# Fitting a nanobody to the loops of an IclR-type protein

How does a binder grip a surface where greasy rings sit among charged side chains and exposed backbone? It has to cover the rings closely while finding partners for the polar groups it takes away from water. That is the problem at this loop-rich site on an HTH IclR-type domain-containing protein from a Planctomycetota bacterium.

The target sequence is: MSSQPNSSIAHGLGLLAHIALAGKAVGCRPLAREVGMNAVRCNRLLKSLAMAGYLEQDQRRRYRPGPAFQVLAAAALHGSPLLRQGTPLLQKLALESGYTVALGIVWDTRVVYLWHGGQVGASAPYPAEDSSIGRLFADPSAQSASVIHHNHRSLAVPLPDSSAMGLALTHIPLDAALPPLRHLLHQYAKRFSELNHE

The starting nanobody is: QVQLVETGGGLVQAGGSLRLSCAASGNIRSIEIMGWFRQAPGKQRELVAAILSSGSANYADSVKGRFTISRDNTKGSVYLQMNSLKPEDTAVYYCAARATTRDGDTSVYWGRGTQVTVSS

This is the structural model for those sequences.
Amino acid sequence: MSSQPNSSIAHGLGLLAHIALAGKAVGCRPLAREVGMNAVRCNRLLKSLAMAGYLEQDQRRRYRPGPAFQVLAAAALHGSPLLRQGTPLLQKLALESGYTVALGIVWDTRVVYLWHGGQVGASAPYPAEDSSIGRLFADPSAQSASVIHHNHRSLAVPLPDSSAMGLALTHIPLDAALPPLRHLLHQYAKRFSELNHE
Amino acid sequence: QVQLVETGGGLVQAGGSLRLSCAASGNIRSIEIMGWFRQAPGKQRELVAAILSSGSANYADSVKGRFTISRDNTKGSVYLQMNSLKPEDTAVYYCAARATTRDGDTSVYWGRGTQVTVSS
Repeated sequence: MSSQPNSSIAHGLGLLAHIALAGKAVGCRPLAREVGMNAVRCNRLLKSLAMAGYLEQDQRRRYRPGPAFQVLAAAALHGSPLLRQGTPLLQKLALESGYTVALGIVWDTRVVYLWHGGQVGASAPYPAEDSSIGRLFADPSAQSASVIHHNHRSLAVPLPDSSAMGLALTHIPLDAALPPLRHLLHQYAKRFSELNHE
Repeated sequence: QVQLVETGGGLVQAGGSLRLSCAASGNIRSIEIMGWFRQAPGKQRELVAAILSSGSANYADSVKGRFTISRDNTKGSVYLQMNSLKPEDTAVYYCAARATTRDGDTSVYWGRGTQVTVSS
């Protein structure tokens, strides 16, 4: 029963994720330092991932996402039952609130948008510290969070029973009343989370 | 009903160490995030550190490098290892968690707090 997890798989996937989120090609030594991994082991994992097509190595021995990784990511997003079944709720929220809807997941120091403005996976990862969704998962006392972005704000609430997902309204005018929007977000977040129980 | 119980506070000399523990119990389906806050006399309560079930942690700037938060998901417990303590770390430390009950309700729960006193 109590077998150890396969650390090579977890570490390899962690390396893929760090490279994908870097937004640029990454060398083995800087990456090994960043993740606290032995450089020789990091090199073996990166080479294995490149041979499988999940990474590409350039002439300067740096790595970026490869075609297999891009196909897997696209398939995972399009194949998500939660997003397919939840899309009508997100669309209803957009109509009822009158504002842009975002569904995001916190990973490491970033928010990755699973849904934004009617499109699956439409936005690049965003710094968690500057995101209303990210702030929800930096502070256990937060049941909602808002962030001001120049001339508008975003407002987010966590999905119940989720350690990393939040639902947000964005492009809210600075003079809009937040309490009704917060209430609406909590209602939809609860309905969305209930889809996990089918 | 979710209850958080802190232990491990006390009096310590500057430069010393303490380990705080907090256990969550009750009608819990999931605990999304756990963390530690502190409140010194005459000051606002402030976040010290927080940790997600994934193990991802964040820290207040004033404690980075000195404090380490960790979490045992199977016990529903969170720990704060406090090293190189300074008199300005003196405060009541509160455990906090955002948790979802088996009824599906998500709320924030607080412990009663534990006193940490660092003498110069």

Residues are numbered sequentially along each chain, not by an antibody scheme. All structures and outcomes here are computed predictions that no experiment has verified. Each variant is made from the best design so far, called the parent, and compared with it.

## Arg30 and Val52

With arginine in place of Ser30 and valine in place of Leu52, how does the binder compare with its parent? It is predicted to bind far worse.

In the parent, Ser30 in CDR1 hydrogen-bonds to the target's Asp161, and Leu52 in CDR2 rests against the target's Phe137. Arginine may be too long despite its suitable charge, or valine too short. The variant has no reliable pose to settle the matter.

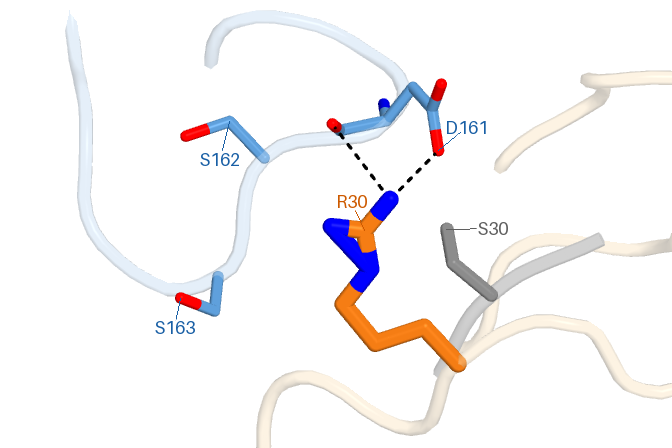
Arginine in place of Ser30 near target Asp161, Ser162 and Ser163, with the old side chain gray, the new one orange and target residues blue. Here and below, any dashes link polar atoms that lie close in one sampled model; the discussion ignores those that don't recur across predictions.

## Tyr33 and Leu97

Do tyrosine in place of Ile33 and leucine in place of Ala97 tend to improve or spoil binding? The prediction is that they spoil it badly.

Ile33 in CDR1 lies against target Phe137, Asp139 and Pro140, while Ala97 in CDR3 just grazes that proline. Both changes add bulk near the same ring, so crowding could explain why no dependable pose emerges.

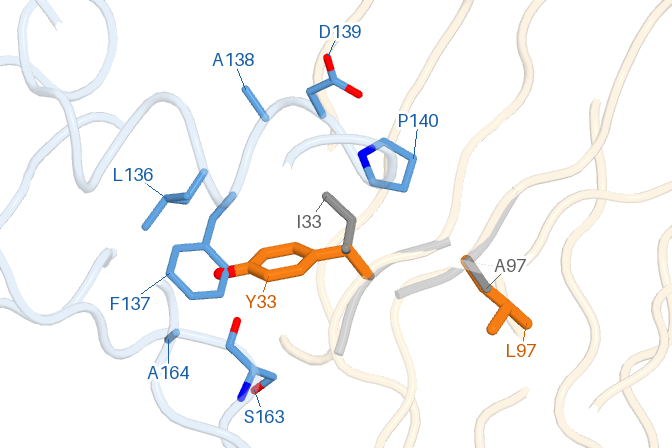
Tyr33 and Leu97, overlaid on the parent's pose near target Phe137, Asp139 and Pro140.

## Lys30 and Ile50

What would you expect lysine in place of Ser30 and isoleucine in place of Ala50 to do to binding? Probably weaken it greatly.

Ala50 in CDR2 meets target Pro140 with only a methyl group, and a branched side chain may not fit there. Lysine also removes the serine hydroxyl that bonds to target Asp161. The variant's placement is too uncertain to separate these effects.

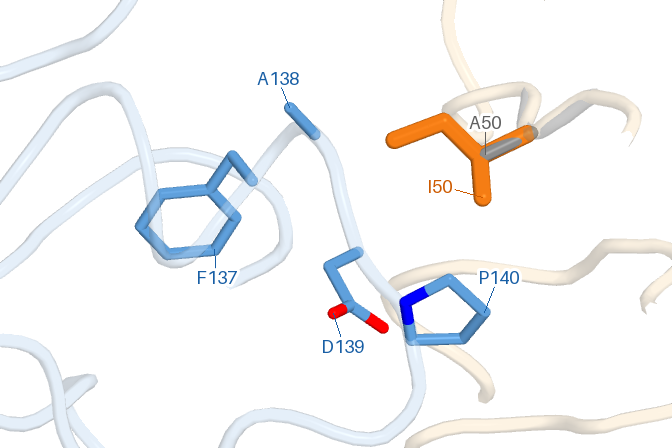
Ile50, overlaid on the parent's pose near target Phe137 and Pro140.

## Lys100 and Trp108

How does the binder fare with lysine in place of Thr100 and tryptophan in place of Val108? Its predicted binding is much worse.

Both positions are in CDR3. Thr100 touches target Asp161 and hydrogen-bonds to its backbone, and Val108 sits against target Ser141 and Gln143. These close contacts may leave little room for a long chain or a double ring, and no clear pose results.

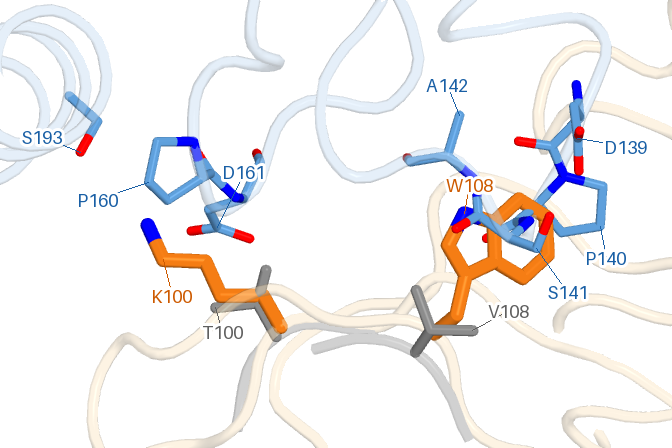
Lys100 and Trp108, overlaid on the parent's pose near target Ser141, Pro160 and Asp161.

## Asp30 and Thr53

Is binding helped or harmed by aspartate in place of Ser30 and threonine in place of Ser53? It is predicted to suffer severely.

The two serines hydrogen-bond to target Asp161 and Ser163, respectively. Threonine keeps the hydroxyl at this CDR2 position, whereas aspartate would bring a negative charge up to another. Repulsion is plausible, but the pose is unresolved and threonine's extra methyl could also matter.

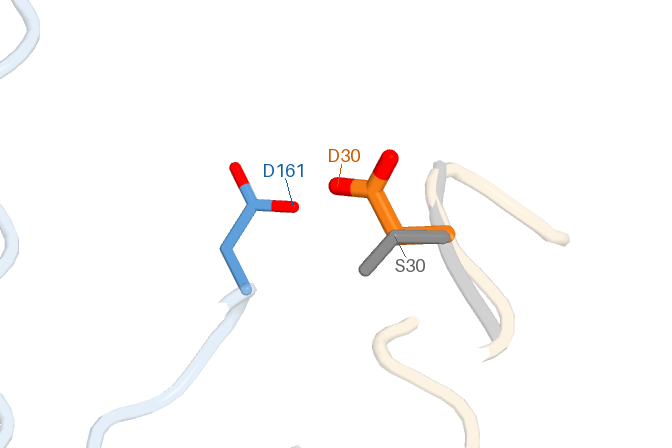
Asp30, overlaid on the parent's pose near target Asp161.

## Phe33 and Tyr52

What should phenylalanine in place of Ile33 and tyrosine in place of Leu52 do to binding strength? They are expected to reduce it sharply.

Both original side chains touch target Phe137. Aromatic rings can pack well together, but they are wider and flatter than these branched chains. The lack of a convincing pose suggests that being hydrophobic is not enough here.

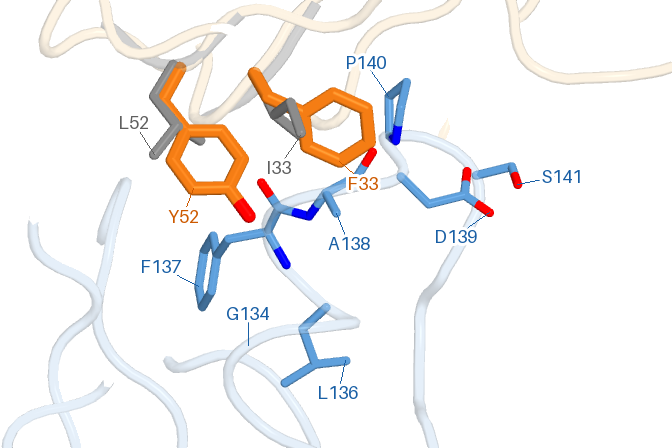
Phe33 and Tyr52, overlaid on the parent's pose near target Phe137 and Pro140.

## Phe52 and Lys98

With phenylalanine in place of Leu52 and lysine in place of Arg98, is the binder better or worse? Far worse, by prediction.

Arg98 in CDR3 hydrogen-bonds to the backbone of target Leu136 and lies against target Pro158. Lysine keeps the charge but lacks arginine's flat, multi-donor tip. That loss, or a poor fit of the new ring against target Phe137, may be why the binder cannot be placed reliably.

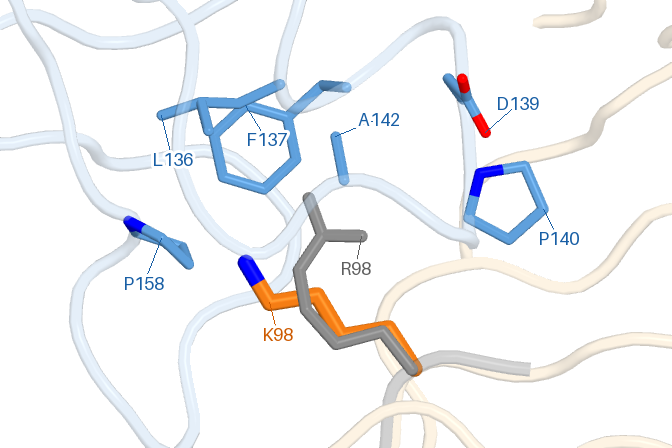
Lys98, overlaid on the parent's pose near target Leu136, Asp139 and Pro158.

## Phe98 and Phe104

Does phenylalanine in place of both Arg98 and Gly104 tend to improve binding or spoil it? It is predicted to spoil it heavily.

A ring cannot donate Arg98's hydrogen bond to target Leu136. Gly104 only brushes target Pro160 and Lys190, but its flexibility may help CDR3 turn. No trustworthy pose shows which loss counts.

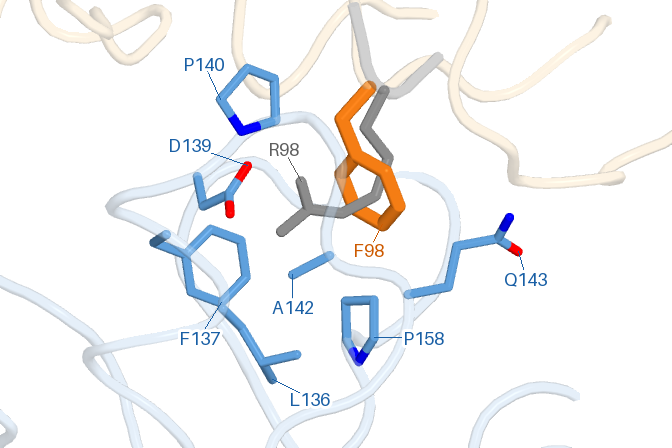
Phe98, overlaid on the parent's pose near target Leu136 and Pro158.

## Gly30 and Ala106

What would you expect from glycine in place of Ser30 and alanine in place of Thr106? Probably weaker binding, though the predicted drop is less severe than the earlier ones.

Glycine has no hydroxyl for target Asp161, and alanine shortens a CDR3 side chain that only skims target Gln143, Pro160 and Asp161. The pose is again uncertain. Serine's hydrogen bond is the more obvious loss, though it is not tested alone.

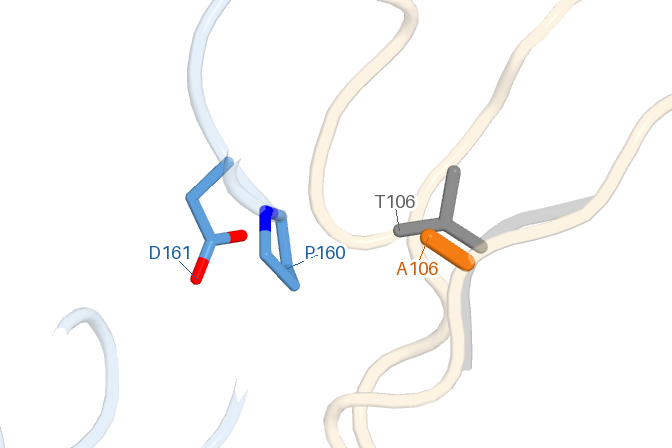
Alanine in place of Thr106 near target Pro160 and Asp161.

## Phe96 and His97

How does a variant with phenylalanine in place of Ala96 and histidine in place of Ala97 compare? It is predicted to bind far less well.

These alanines at the base of CDR3 make only glancing contact with target Pro140. Two rings could overfill that space or disturb the nanobody's own packing, and no credible pose appears.

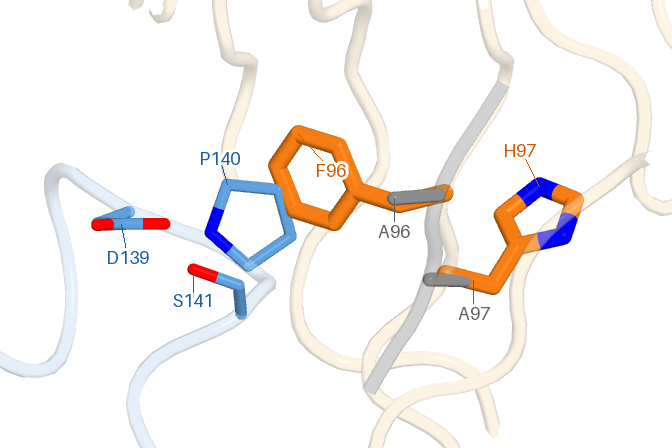
Phe96 and His97, overlaid on the parent's pose near target Asp139, Pro140 and Ser141.

## Gln32 and Tyr102

Do glutamine in place of Glu32 and tyrosine in place of Arg102 tend to help or hurt? They are predicted to improve binding, and this variant becomes the parent.

Glu32 in CDR1 lies along target Asp161, Ser162 and Ser163, hydrogen-bonding to the Asp161 backbone. Gln32 instead bonds to the backbone of target Leu159 and Ser162. A neutral amide can both donate and accept hydrogen bonds, and it removes a negative charge beside Asp161, which may explain the gain. Neither residue at CDR3 position 102 touches the target steadily, but an indirect contribution remains possible.

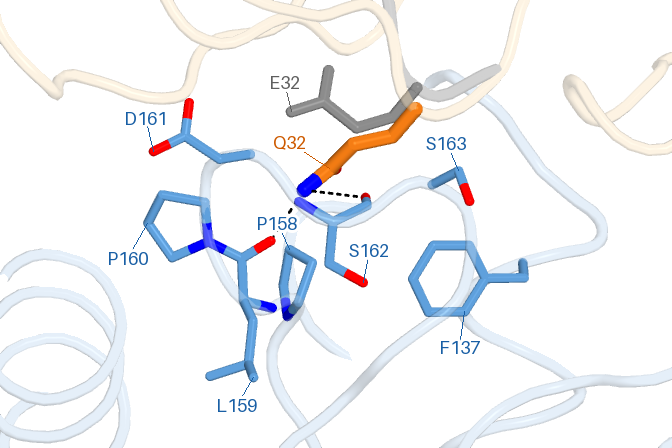
Glutamine in place of Glu32 near target Leu159, Asp161 and Ser162.

## Phe29 and Leu108

What are phenylalanine in place of Arg29 and leucine in place of Val108 likely to do to binding? Probably weaken it a great deal.

Arg29 in CDR1 forms a salt bridge with target Asp161, which phenylalanine cannot do. Leucine also reaches farther than valine where the binder meets target Ser141 and Gln143. Either could account for the loss of a well-defined pose.

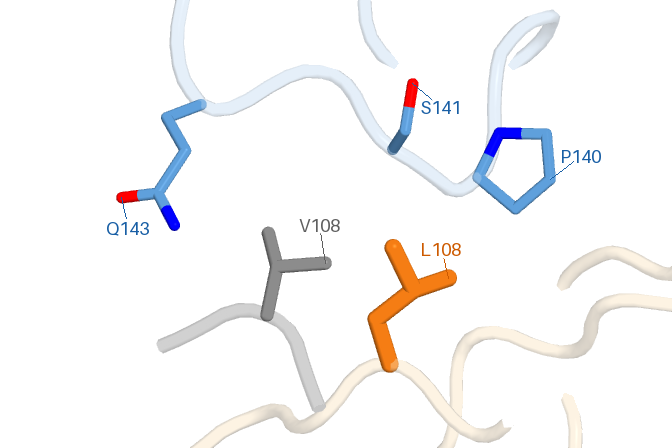
Leucine in place of Val108 near target Pro140, Ser141 and Gln143.

## Phe33 and Tyr52 in the Gln32 parent

How do phenylalanine in place of Ile33 and tyrosine in place of Leu52 fare in this parent? Predicted binding is again far worse.

Ile33 now touches the whole target stretch from Phe137 to Pro140, and Leu52 still meets Phe137. The pose is once more unreliable, which suggests that the paired rings fit poorly in either background.

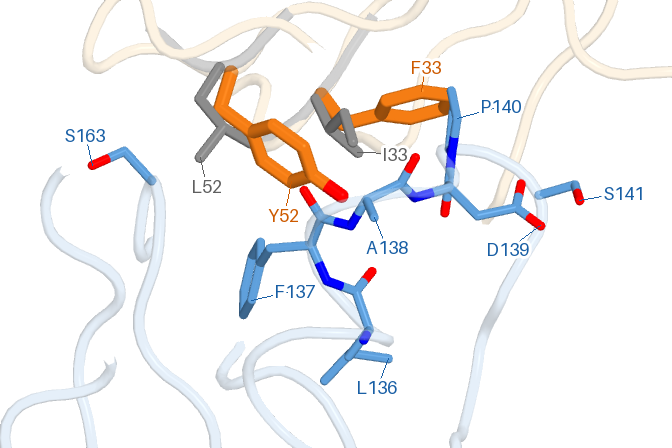
Phe33 and Tyr52, overlaid on the parent's pose near target Phe137, Ala138 and Pro140.

## Lys29 and Pro33

Do lysine in place of Arg29 and proline in place of Ile33 improve or spoil binding? They are expected to spoil it considerably.

Lysine could in principle still pair with target Asp161. Proline, however, constrains the CDR1 backbone and offers less side chain to target Phe137 and Pro140. It is the likelier cause, although no firm pose confirms this.

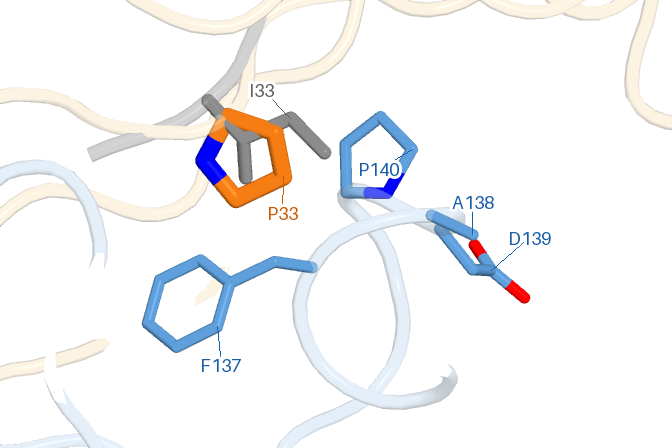
Pro33, overlaid on the parent's pose near target Phe137, Asp139 and Pro140.

## Tyr32 and Ser33

What would tyrosine in place of Gln32 and serine in place of Ile33 do to affinity? The prediction is a steep fall, with the binder's position left unclear.

Tyrosine removes the amide that bonds to target Leu159 and Ser162, and serine offers little nonpolar cover for target Phe137 and Pro140. Larger and smaller residues at position 33 have both accompanied losses, so isoleucine's shape may be what matters.

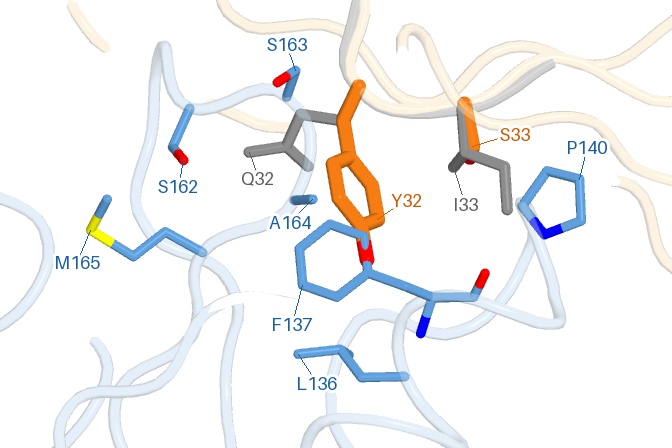
Tyr32 and Ser33, overlaid on the parent's pose near target Phe137, Pro140 and Ser162.

## Lys103 and Val106

With lysine in place of Asp103 and valine in place of Thr106, how does the binder compare? It is predicted to bind better, and both changes pass into the next parent.

Thr106 only grazes target Gln143 and Pro160. Val106 settles against target Pro158 and Pro160, while its backbone hydrogen-bonds to Gln143. Exchanging a hydroxyl for a methyl keeps the shape and plausibly suits those nonpolar rings. Also in CDR3, Asp103 has no steady contact and Lys103 only brushes target Lys190, so the contacts point to valine without isolating it.

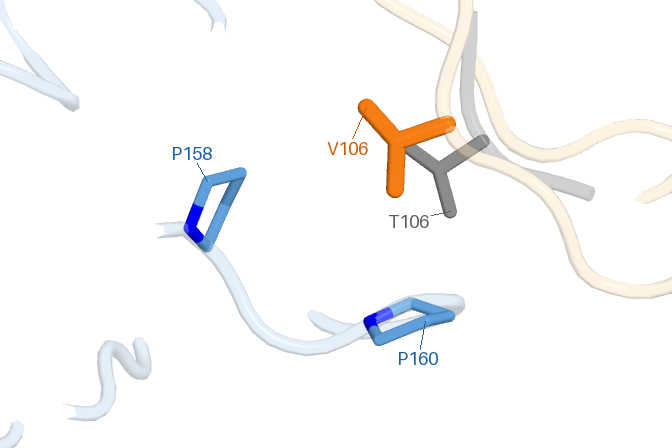
Valine in place of Thr106 near target Pro158 and Pro160.

## Phe58 and Lys107

Do phenylalanine in place of Asn58 and lysine in place of Ser107 tend to improve or spoil binding? By prediction they do neither, and the parent is kept.

In CDR2, Phe58 keeps Asn58's contact with target Ala138 but loses the hydrogen bond to its backbone. In CDR3, Lys107 touches target Gln143 as faintly as serine does. The binder's Gln32 also loses both its bonds to the target backbone, and the contacts do not explain why these losses cost so little.

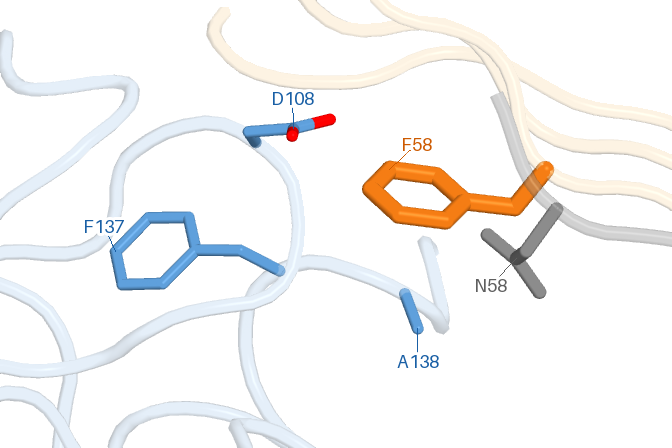
Phenylalanine in place of Asn58 near target Asp108, Phe137 and Ala138.

## What the target wants from a binder

The best design carries Gln32, Tyr102, Lys103 and Val106. It is predicted to bind far better than the starting nanobody, with moderate confidence in its modelled interface.

Its sequence is: QVQLVETGGGLVQAGGSLRLSCAASGNIRSIQIMGWFRQAPGKQRELVAAILSSGSANYADSVKGRFTISRDNTKGSVYLQMNSLKPEDTAVYYCAARATTYKGDVSVYWGRGTQVTVSS

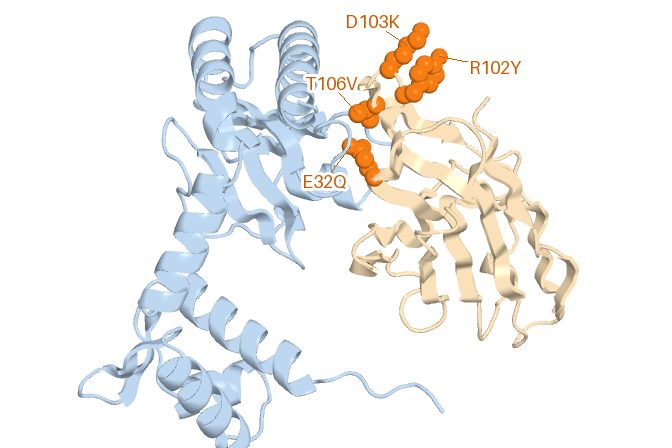
The final complex, with the target pale blue, the binder pale orange and the side chains that differ from the start as orange spheres.

Which side chains do the predictions favor? Every change was made in a pair, so preferences at single positions are inferences. Around target Phe137 and Pro140, they favor closely fitted nonpolar residues: the binder's Ile33, Leu52 and framework Phe37, with small alanines at 50, 96 and 97. Compact valines suit position 106, against target Pro158 and Pro160, and position 108, beside target Ser141 and Gln143.

At the target's Asp161 loop, they favor a salt bridge from Arg29, hydroxyls from Ser30, Ser53 and Thr100, and a neutral amide at 32. The binder's Arg98 reaches the backbone of target Leu136, Asp139 and Ala142 in the final model, and its Asp105 pairs with target Lys190.

What is best avoided? The predictions argue against extra bulk around target Phe137 and Pro140, negative charge beside target Asp161, and replacing the binder's Arg29, Ser30, Ile33 or Arg98. Both predicted gains include a swap that keeps a side chain's shape while adjusting its polarity to the neighboring target surface.